The target was a Peptidase M16 C-terminal domain-containing protein from Meloidogyne.

Target sequence: MYTGGEVRVEKDLSQVALGPTPFPNLAHLVVGFQGVGMLHEDFVPFCVLQTLMGGGGSFSAGGPGKGMFSQLYMDVLNKHYWIYNATAQYHSYTDCGLFCIKGSASPEYATKLTSILVNQMRFLSKGIIRKEDLARAKVQLKSQLLMHLEMKPVQFEDISKQMLVYGQRRTPEEHAEQIDRVEIDDIARIADTMLINRPSLVCYGDLRWMPTLDQVREMCDNDRK

Starting nanobody, numbered sequentially along the chain: QVQLVESGGGSVQAGGSLRLSCAASGNTSSIQQMGWFRQGPGKEREGVASIFTVNGRAYYTDSVKGRFTISQDNAKNTIYLQMNSLKPEDTAMYFCAGGNGFTEFPEFLDDVDYWGRGTQVTVSS

Predicted complex (target, then binder):
Amino acid sequence: MYTGGEVRVEKDLSQVALGPTPFPNLAHLVVGFQGVGMLHEDFVPFCVLQTLMGGGGSFSAGGPGKGMFSQLYMDVLNKHYWIYNATAQYHSYTDCGLFCIKGSASPEYATKLTSILVNQMRFLSKGIIRKEDLARAKVQLKSQLLMHLEMKPVQFEDISKQMLVYGQRRTPEEHAEQIDRVEIDDIARIADTMLINRPSLVCYGDLRWMPTLDQVREMCDNDRK
Amino acid sequence: QVQLVESGGGSVQAGGSLRLSCAASGNTSSIQQMGWFRQGPGKEREGVASIFTVNGRAYYTDSVKGRFTISQDNAKNTIYLQMNSLKPEDTAMYFCAGGNGFTEFPEFLDDVDYWGRGTQVTVSS
């Protein structure tokens, strides 16, 4: 059932085996925020934000381009052993977009996981951003664009390909210049806008300890600690 | 690898002032948030103030707002707590704390990575 911002799907995955051990019984959730479309002036800031937040799984291999120094890796995955993954994704279309933060954890931590993920967005909205992290995100995004240009014969569907195809066919140098112009205040402004707008919640797996949509909205709107 | 050293504690009459300092040494580039905690006799350790090193944004527990000010000198890797209008209730061991990430102020206690040894503040009536 869909209620204009919440989808819940209960699945018991504890009995499924895809290898020598069964799947853990996990809670999976996605917090979605309103983004912008590809033609919007904030399209490039959103792409930089997605790269800055980055993320991955607990056991992702390290190395350049894997998000190991991203905000979700350093401030979430490294600090909370019970979180299996935390990842930002930006889905942008011609006239609209959706910025998502995904996470998975042991079911009893589902509300805590959601709070931690929303708190990352709240820090961004307050300008609590390491200058080095923003600089690294810009370099990473530019490198991803260059790699896609070098791999033109191979088809992809990631955010960097979307920038090249739908961003008015700008030159690589024009894209790099747009990335370089992104400042901390741009990131803080778009994060604040996302928190003010109503979030969406998708829950999957073990739902016993999941937050309600109203609780997620409270996490976004009104935590003036 | 990171060492926090407090100074500036002591005894003072109610209404008086003290200024605490906490100098960080070692691998200080990893520290993203610093703060002051205190622990009174027979009480649990509680947060007093914190500061994010990246932009100096500061937070305070309600009981010290308007009386205490946290500040930083990033060139010296040092934070300060200016304590004015001191009350006997402020008597406690004050600890410097540092963290490698960003945490909302009330929850910072759970995410402290480095503790100082503490400095005693005593406020007599």
């Amino acid at each position: 059932m869909y209620t204009g911002g919440e989808v819940r799907v209960e699945k018991d995955l504890s009995q499924v085996a895809l290898g020598p051990t069964p799947f853990p019984n996990l809670a999976h959730l996605v917090v979605g925020f309103q983004g912008v479309g590809m033609l919007h002036e904030d399209f490039v800031p959103f792409c930089v934000l997605q790269t800055l937040m980055g993320g991955g799984g607990s056991f992702s291999a390290g190395g350049p381009g894997k998000g190991m120094f991203s905000q979700l890796y350093m401030d979430v995955l490294n600090k909370h052993y019970w979180i299996y993954n935390a990842t930002a994704q930006y889905h942008s279309y011609t006239d609209c977009g959706l910025f998502c933060i995904k996470g998975s954890a042991s079911p009893e931590y589902a509300t805590k996981l959601t709070s931690i993920l929303v708190n990352q967005m709240r820090f961004l909205s307050k300008g609590i951003i390491r200058k080095e992290d923003l600089a690294r995100a810009k370099v990473q995004l530019k490198s991803q664009l260059l790699m896609h240009l070098e791999m033109k014969p191979v088809q992809f569907e990631d955010i960097s390909k979307q920038m090249l195809v739908y961003g008015q066919r700008r030159t690589p140098e024009e894209h790099a210049e747009q990335i370089d112009r992104v400042e901390i205040d741009d990131i803080a402004r778009i994060a604040d806008t996302m928190l003010i707008n109503r979030p969406s919640l998708v829950c999957y797996g073990d739902l016993r300890w999941m937050p309600t949509l109203d609780q997620v909205r409270e996490m976004c709107d009104n935590d003036r600690k | 690898q990171v060492q926090l050293v407090e100074s500036g504690g002591g005894s003072v009459q109610a209404g008086g002032s003290l200024r605490l300092s906490c100098a960080a040494s070692g691998n200080t580039s990893s520290i993203q948030q610093m703060g002051w905690f205190r622990q009174g006799p027979g009480k649990e350790r509680e947060g007093v103030a914190s500061i994010f090193t990246v932009n100096g944004r500061a937070y305070y527990t309600d009981s010290v707002k308007g009386r205490f000010t946290i500040s930083q000198d990033n060139a010296k890797n040092t934070i300060y707590l200016q304590m004015n209008s001191l009350k006997p209730e402020d008597t406690a061991m004050y600890f410097c704390a540092g963290g490698n990430g960003f945490t909302e102020f009330p929850e910072f206690l759970d995410d402290v990575d480095y503790w100082g040894r503490g400095t005693q503040v005593t406020v007599s009536s």

The structures and binding effects described here are plausible, but all were predicted rather than measured.

## Design 1

The binder with R57K, E107L and D111N was predicted to bind far less avidly than the starting design. In the binder's CDR2 loop, R57 had rested against target K126. In CDR3, D111 had formed a salt bridge with target K79, while E107 had no steady partner. The mutant could not be placed reliably on the target, so its new contacts were unknown.

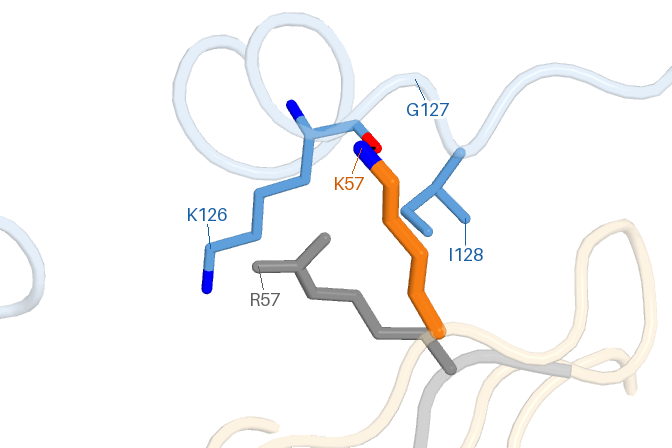
R57K beside target K126, G127 and I128, with the old side chain gray, the new one orange and target residues blue. Each close-up shows one of several predicted models, with close polar atoms joined by dashes; the text goes by what most predictions agree on, which may be fewer bonds.

## Design 2

In the model, T103A, P106A and E107N rendered the starting binder far less sticky, with no dependable bound position. Alanine could not reproduce the hydroxyl of T103, a residue that had hydrogen-bonded to target K79. The other two positions had made no steady contact, although removing a proline may have loosened CDR3.

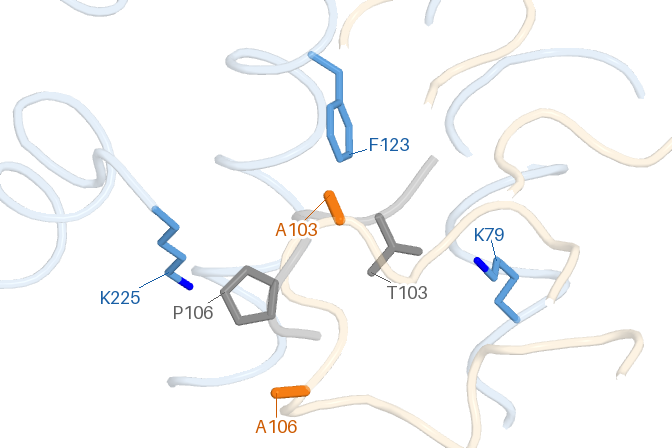
T103A and P106A overlaid on the earlier pose, near target K79, F123 and K225.

## Design 3

When the starting binder took on V54F, Y59G and F102L, the result was a large predicted loss of binding. V54 had leaned on target I128, F102 had covered target F123, I128 and R130, and Y59 had only grazed the surface. No clear pose emerged. Both mutations at this largely hydrophobic patch kept a nonpolar side chain, so shape may have mattered, though Y59G could also have unsettled CDR2.

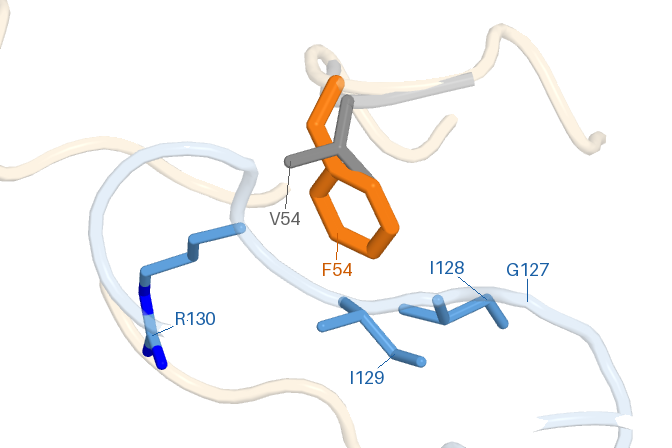
V54F overlaid on the earlier pose, near target G127, I128, I129 and R130.

## Design 4

With F52V, T103V and E104K, the modelled complex was far looser than the starting one. Its geometry was uncertain, but the old contacts suggested causes. F52V removed a ring from target F123 and I128, and T103V replaced the polar partner of target K79. E104K put a positive charge where an acid had paired with target R122.

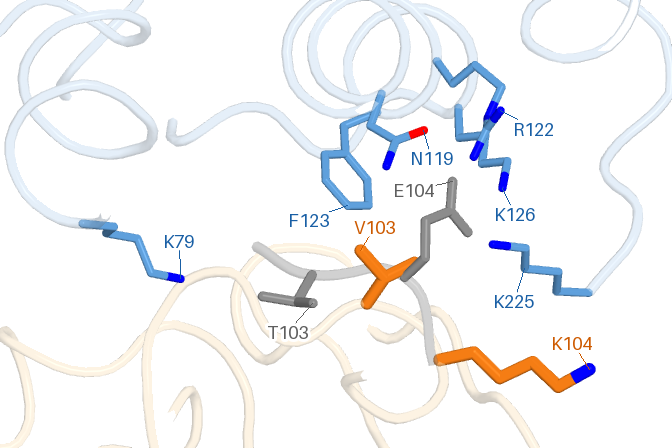
E104K and T103V overlaid on the earlier pose, with target residues including K79, R122 and F123.

## Design 5

The binder with V54I, Y59E and N100D was expected to bind less avidly than the starting design, which remained the best design so far. Isoleucine added bulk where V54 had met target I128. The new acids replaced residues that had merely brushed target K126 and I128 (Y59) or R130 (N100). Acids near basic residues can help, and without a reliable pose the contacts did not explain the loss.

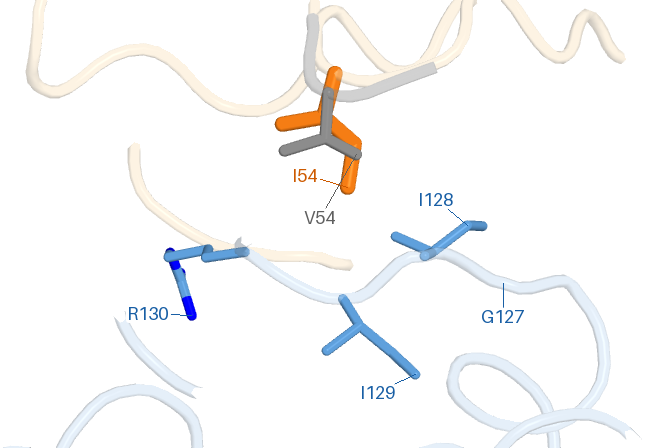
V54I beside target G127, I128, I129 and R130.

## Design 6

Q32D, G99Y and D111L rendered the modelled binder far stickier than the starting design. This became the best design so far, and all three mutations were carried forward.

In CDR1, Q32 had hydrogen-bonded to target R130. D32 stayed against that arginine and formed a salt bridge, matching a negative carboxylate to its positive charge. In CDR3, G99 had made no steady contact, whereas Y99 lightly touched target K79, and the neighbouring N100 gained a backbone hydrogen bond to that lysine. L111 gave up the salt bridge to target K79 and found no replacement. The gains apparently outweighed that loss, but no single mutation could be credited.

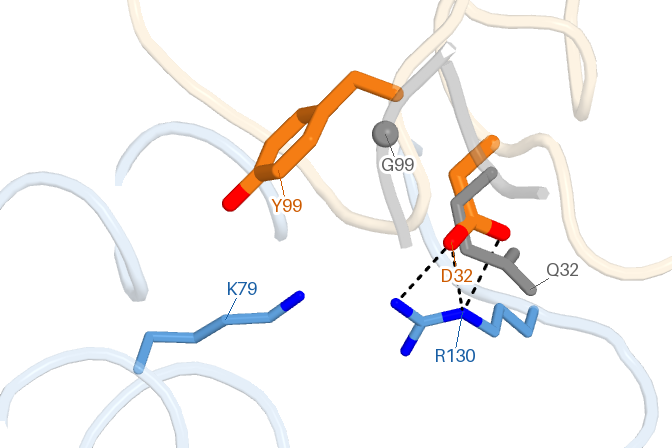
Q32D and G99Y with target K79 and R130.

## Design 7

Adding N55D, R57I and G101Y to design 6 brought a large predicted loss of binding. N55 had hydrogen-bonded to the backbone of target K126 and G127, R57 had lain against K126 despite their like charges, and G101 had skimmed target R130. The new arrangement was unresolved. Unlike asparagine, a charged aspartate side chain cannot donate hydrogen bonds, which may have weakened the hold on the backbone.

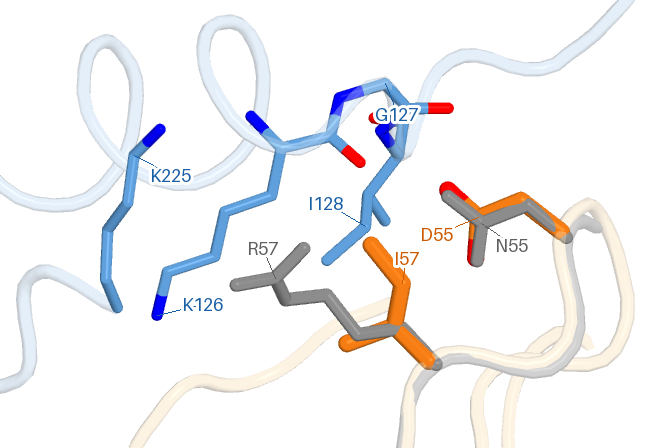
N55D and R57I overlaid on the earlier pose, near target K126, G127, I128 and K225.

## Design 8

The computed complex with D32S, F102Y and T103R was far looser than with design 6, and had no well-defined pose. Serine removed the charge that had paired with target R130, and tyrosine added a hydroxyl to the ring lying on target F123, I128 and R130. Arginine brought bulk and positive charge where T103 had only grazed target F123. Any of these could have contributed.

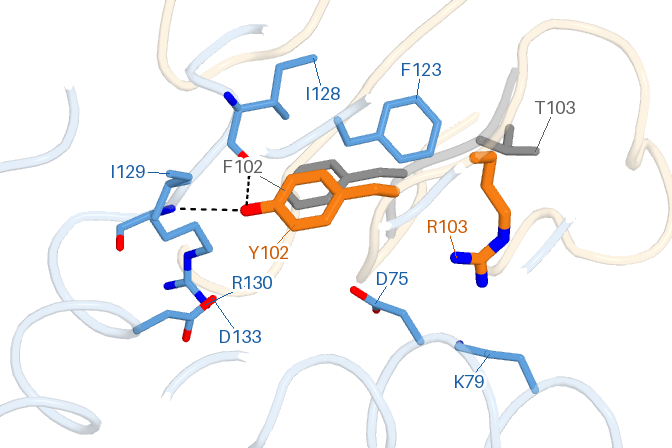
F102Y and T103R with target residues including K79, F123, I128 and R130.

## Design 9

The binder with F52M, F102G and T103Y was predicted to bind far less avidly than design 6, and could not be positioned with confidence. Both phenylalanines had pressed against target F123 and I128. Flexible methionine and tiny glycine probably covered that patch poorly, and a new ring at binder position 103 did not rescue the design.

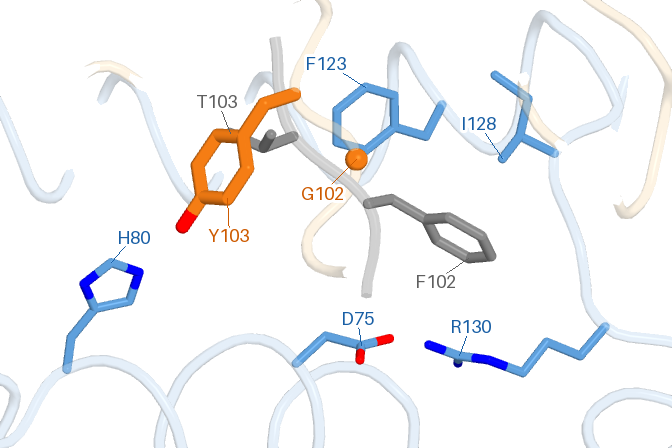
F102G and T103Y overlaid on the earlier pose, with target residues including F123, I128 and R130.

## Design 10

In the prediction, V54I, Y99R and N100L made design 6 far less sticky and left its placement uncertain. V54 had fitted against target I128 and R130, where isoleucine may have been too large. Y99 and N100 had both met target K79, so arginine risked charge repulsion. The N100 hydrogen bond used the backbone, which leucine retained but might have shifted.

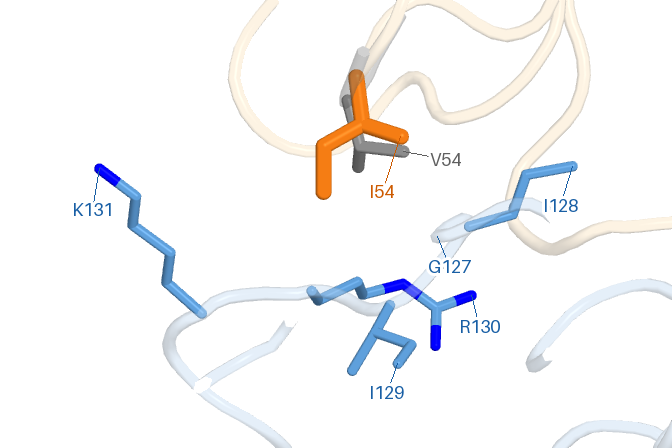
V54I with target residues G127 through K131.

## Design 11

When design 6 took on D32R, F52L and E104G, computed binding fell sharply, and no trustworthy pose remained. D32R likely turned attraction to target R130 into repulsion. F52L removed an aromatic contact with target F123 and I128, while E104G deleted a side chain that had touched target N119 and F123 and paired with R122.

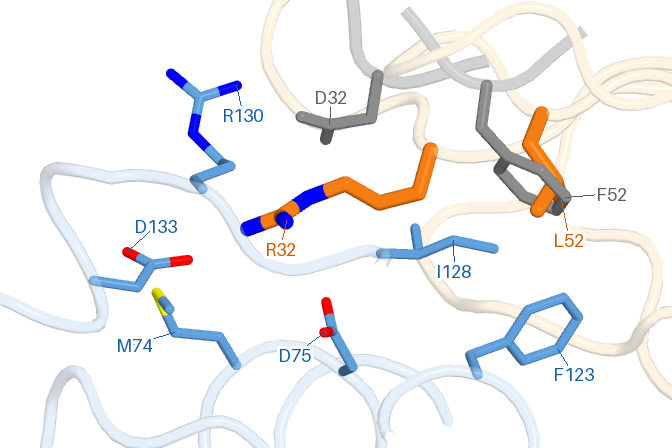
D32R and F52L with target residues including F123, I128 and R130.

## Design 12

With Q33L, E104D and P106E, the predicted complex was tighter than with design 6. This became the best design so far, and these mutations were carried forward too.

E104 had lain against target N119 and F123 and formed a salt bridge with R122. D104, one carbon shorter but still negative, hydrogen-bonded to target N119 and paired with R224 instead. Binder positions 33 and 106 made no steady contact before or after mutation.

Elsewhere, binder R57 gained a hydrogen bond to the backbone of target K126, and binder Y59 and F105 settled against target K225. This suggested a wider adjustment of the loops, to which any of the three mutations might have contributed.

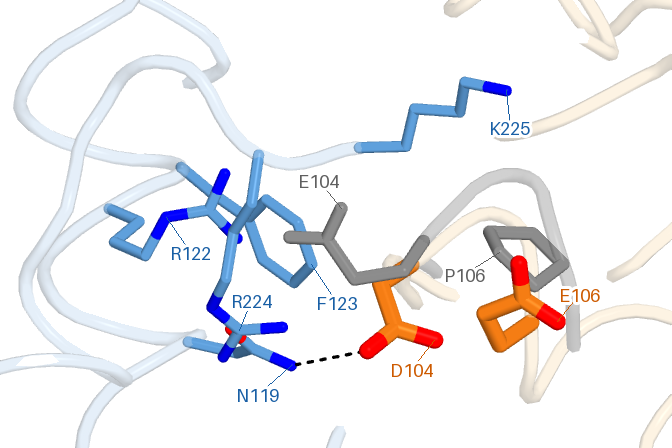
E104D and P106E with target N119, R122, F123, R224 and K225.

## Design 13

The binder with N55E, Y59F and D104G was expected to bind far less avidly than design 12. Its contacts could not be established, but each mutation altered a polar group at the interface. N55E replaced the amide at the backbone of target K126 and G127, Y59F stripped the hydroxyl from the ring on target K225, and D104G removed the partner of target N119 and R224.

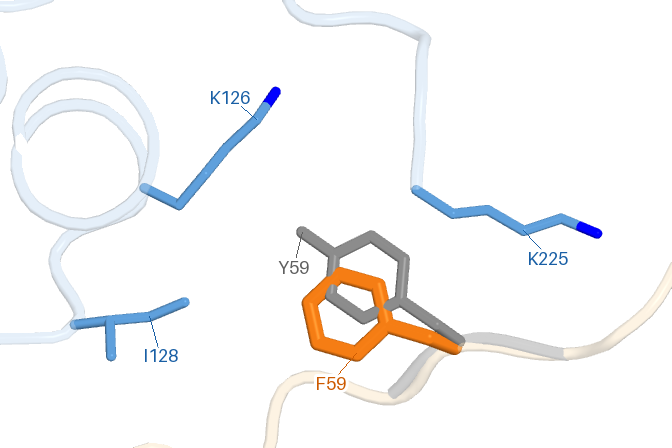
Y59F overlaid on the earlier pose, near target K126, I128 and K225.

## Design 14

A58T, Y99F and E107D rendered design 12 far less sticky in the model, with no convincing pose. A58 had no steady contact, and Y99 had rested on target K79. E107, unengaged in the starting design, by now had a hydrogen bond to target H80, a salt bridge with K112 and contact with I116. Aspartate may have been too short to keep these, although the other mutations could not be excluded.

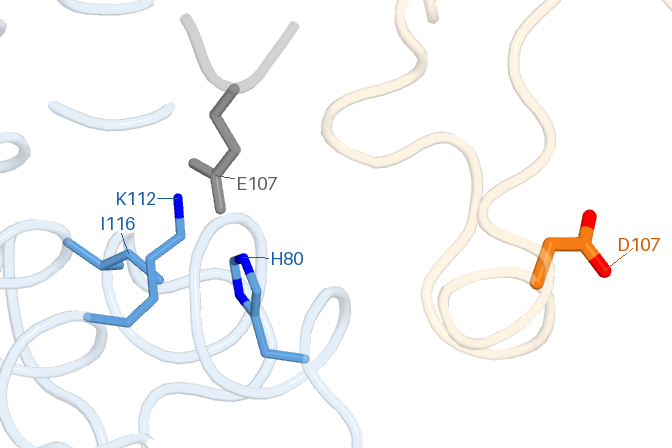
E107D overlaid on the earlier pose, near target H80, K112 and I116.

## Design 15

Adding Y99W, G101D and E107L to design 12 caused a large predicted loss of binding and left the bound geometry unclear. Leucine could not supply glutamate's polar bonds to target H80 and K112. Tryptophan enlarged the ring beside target K79, and aspartate may have been crowded or repelled where G101 had brushed target D75 and R130.

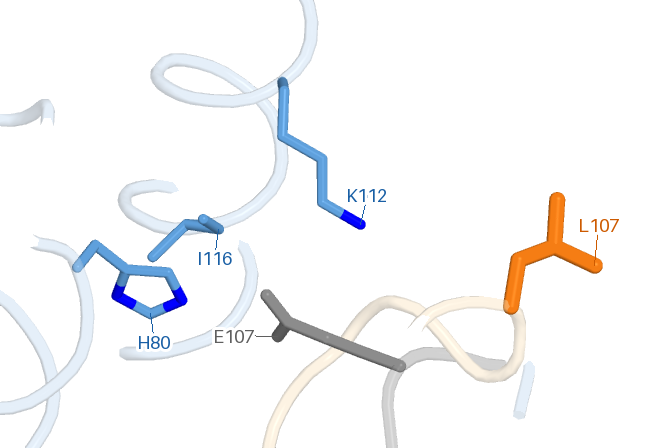
E107L overlaid on the earlier pose, near target H80, K112 and I116.

## What the predictions favored

Design 12 was the best overall, carrying Q32D, Q33L, G99Y, E104D, P106E and D111L. Its predicted binding was far better than that of the starting design, with moderate confidence in the modelled interface.

Final sequence: QVQLVESGGGSVQAGGSLRLSCAASGNTSSIDLMGWFRQGPGKEREGVASIFTVNGRAYYTDSVKGRFTISQDNAKNTIYLQMNSLKPEDTAMYFCAGYNGFTDFEEFLDLVDYWGRGTQVTVSS

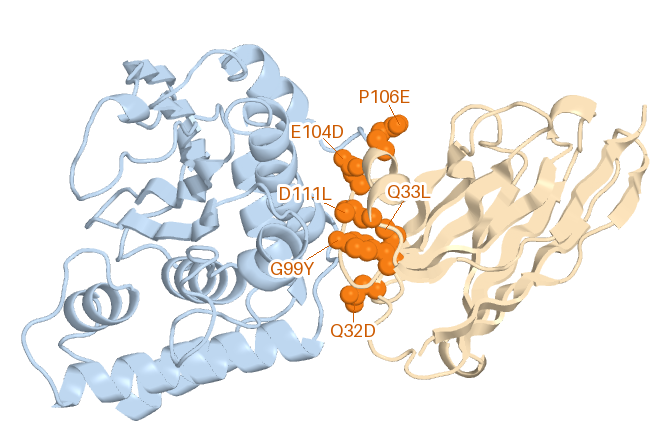
The final complex, with the target pale blue, the binder pale orange and the mutated side chains as orange spheres.

The predictions favored a hydrophobic centre, with binder F52 and F102 on target F123 and I128, and a compact V54 against target I128 and R130. Around it, binder acids met basic target residues: D32 with R130, D104 with R224, E107 with K112, and framework D62 with K225. Binder N55 and R57 hydrogen-bonded to the target backbone around K126, binder Y99 and the N100 backbone engaged target K79, and the rings of binder Y59 and F105 lay on target K225.

Because mutations came in groups, preferences at single positions remained inferences. On that basis, the predictions favored keeping phenylalanine at binder positions 52 and 102, valine at 54, asparagine at 55, aspartate at 32 and 104, and the longer glutamate at 107. They argued against shrinking the central rings, neutralizing or reversing those acids, or assuming that a conservative mutation would be harmless.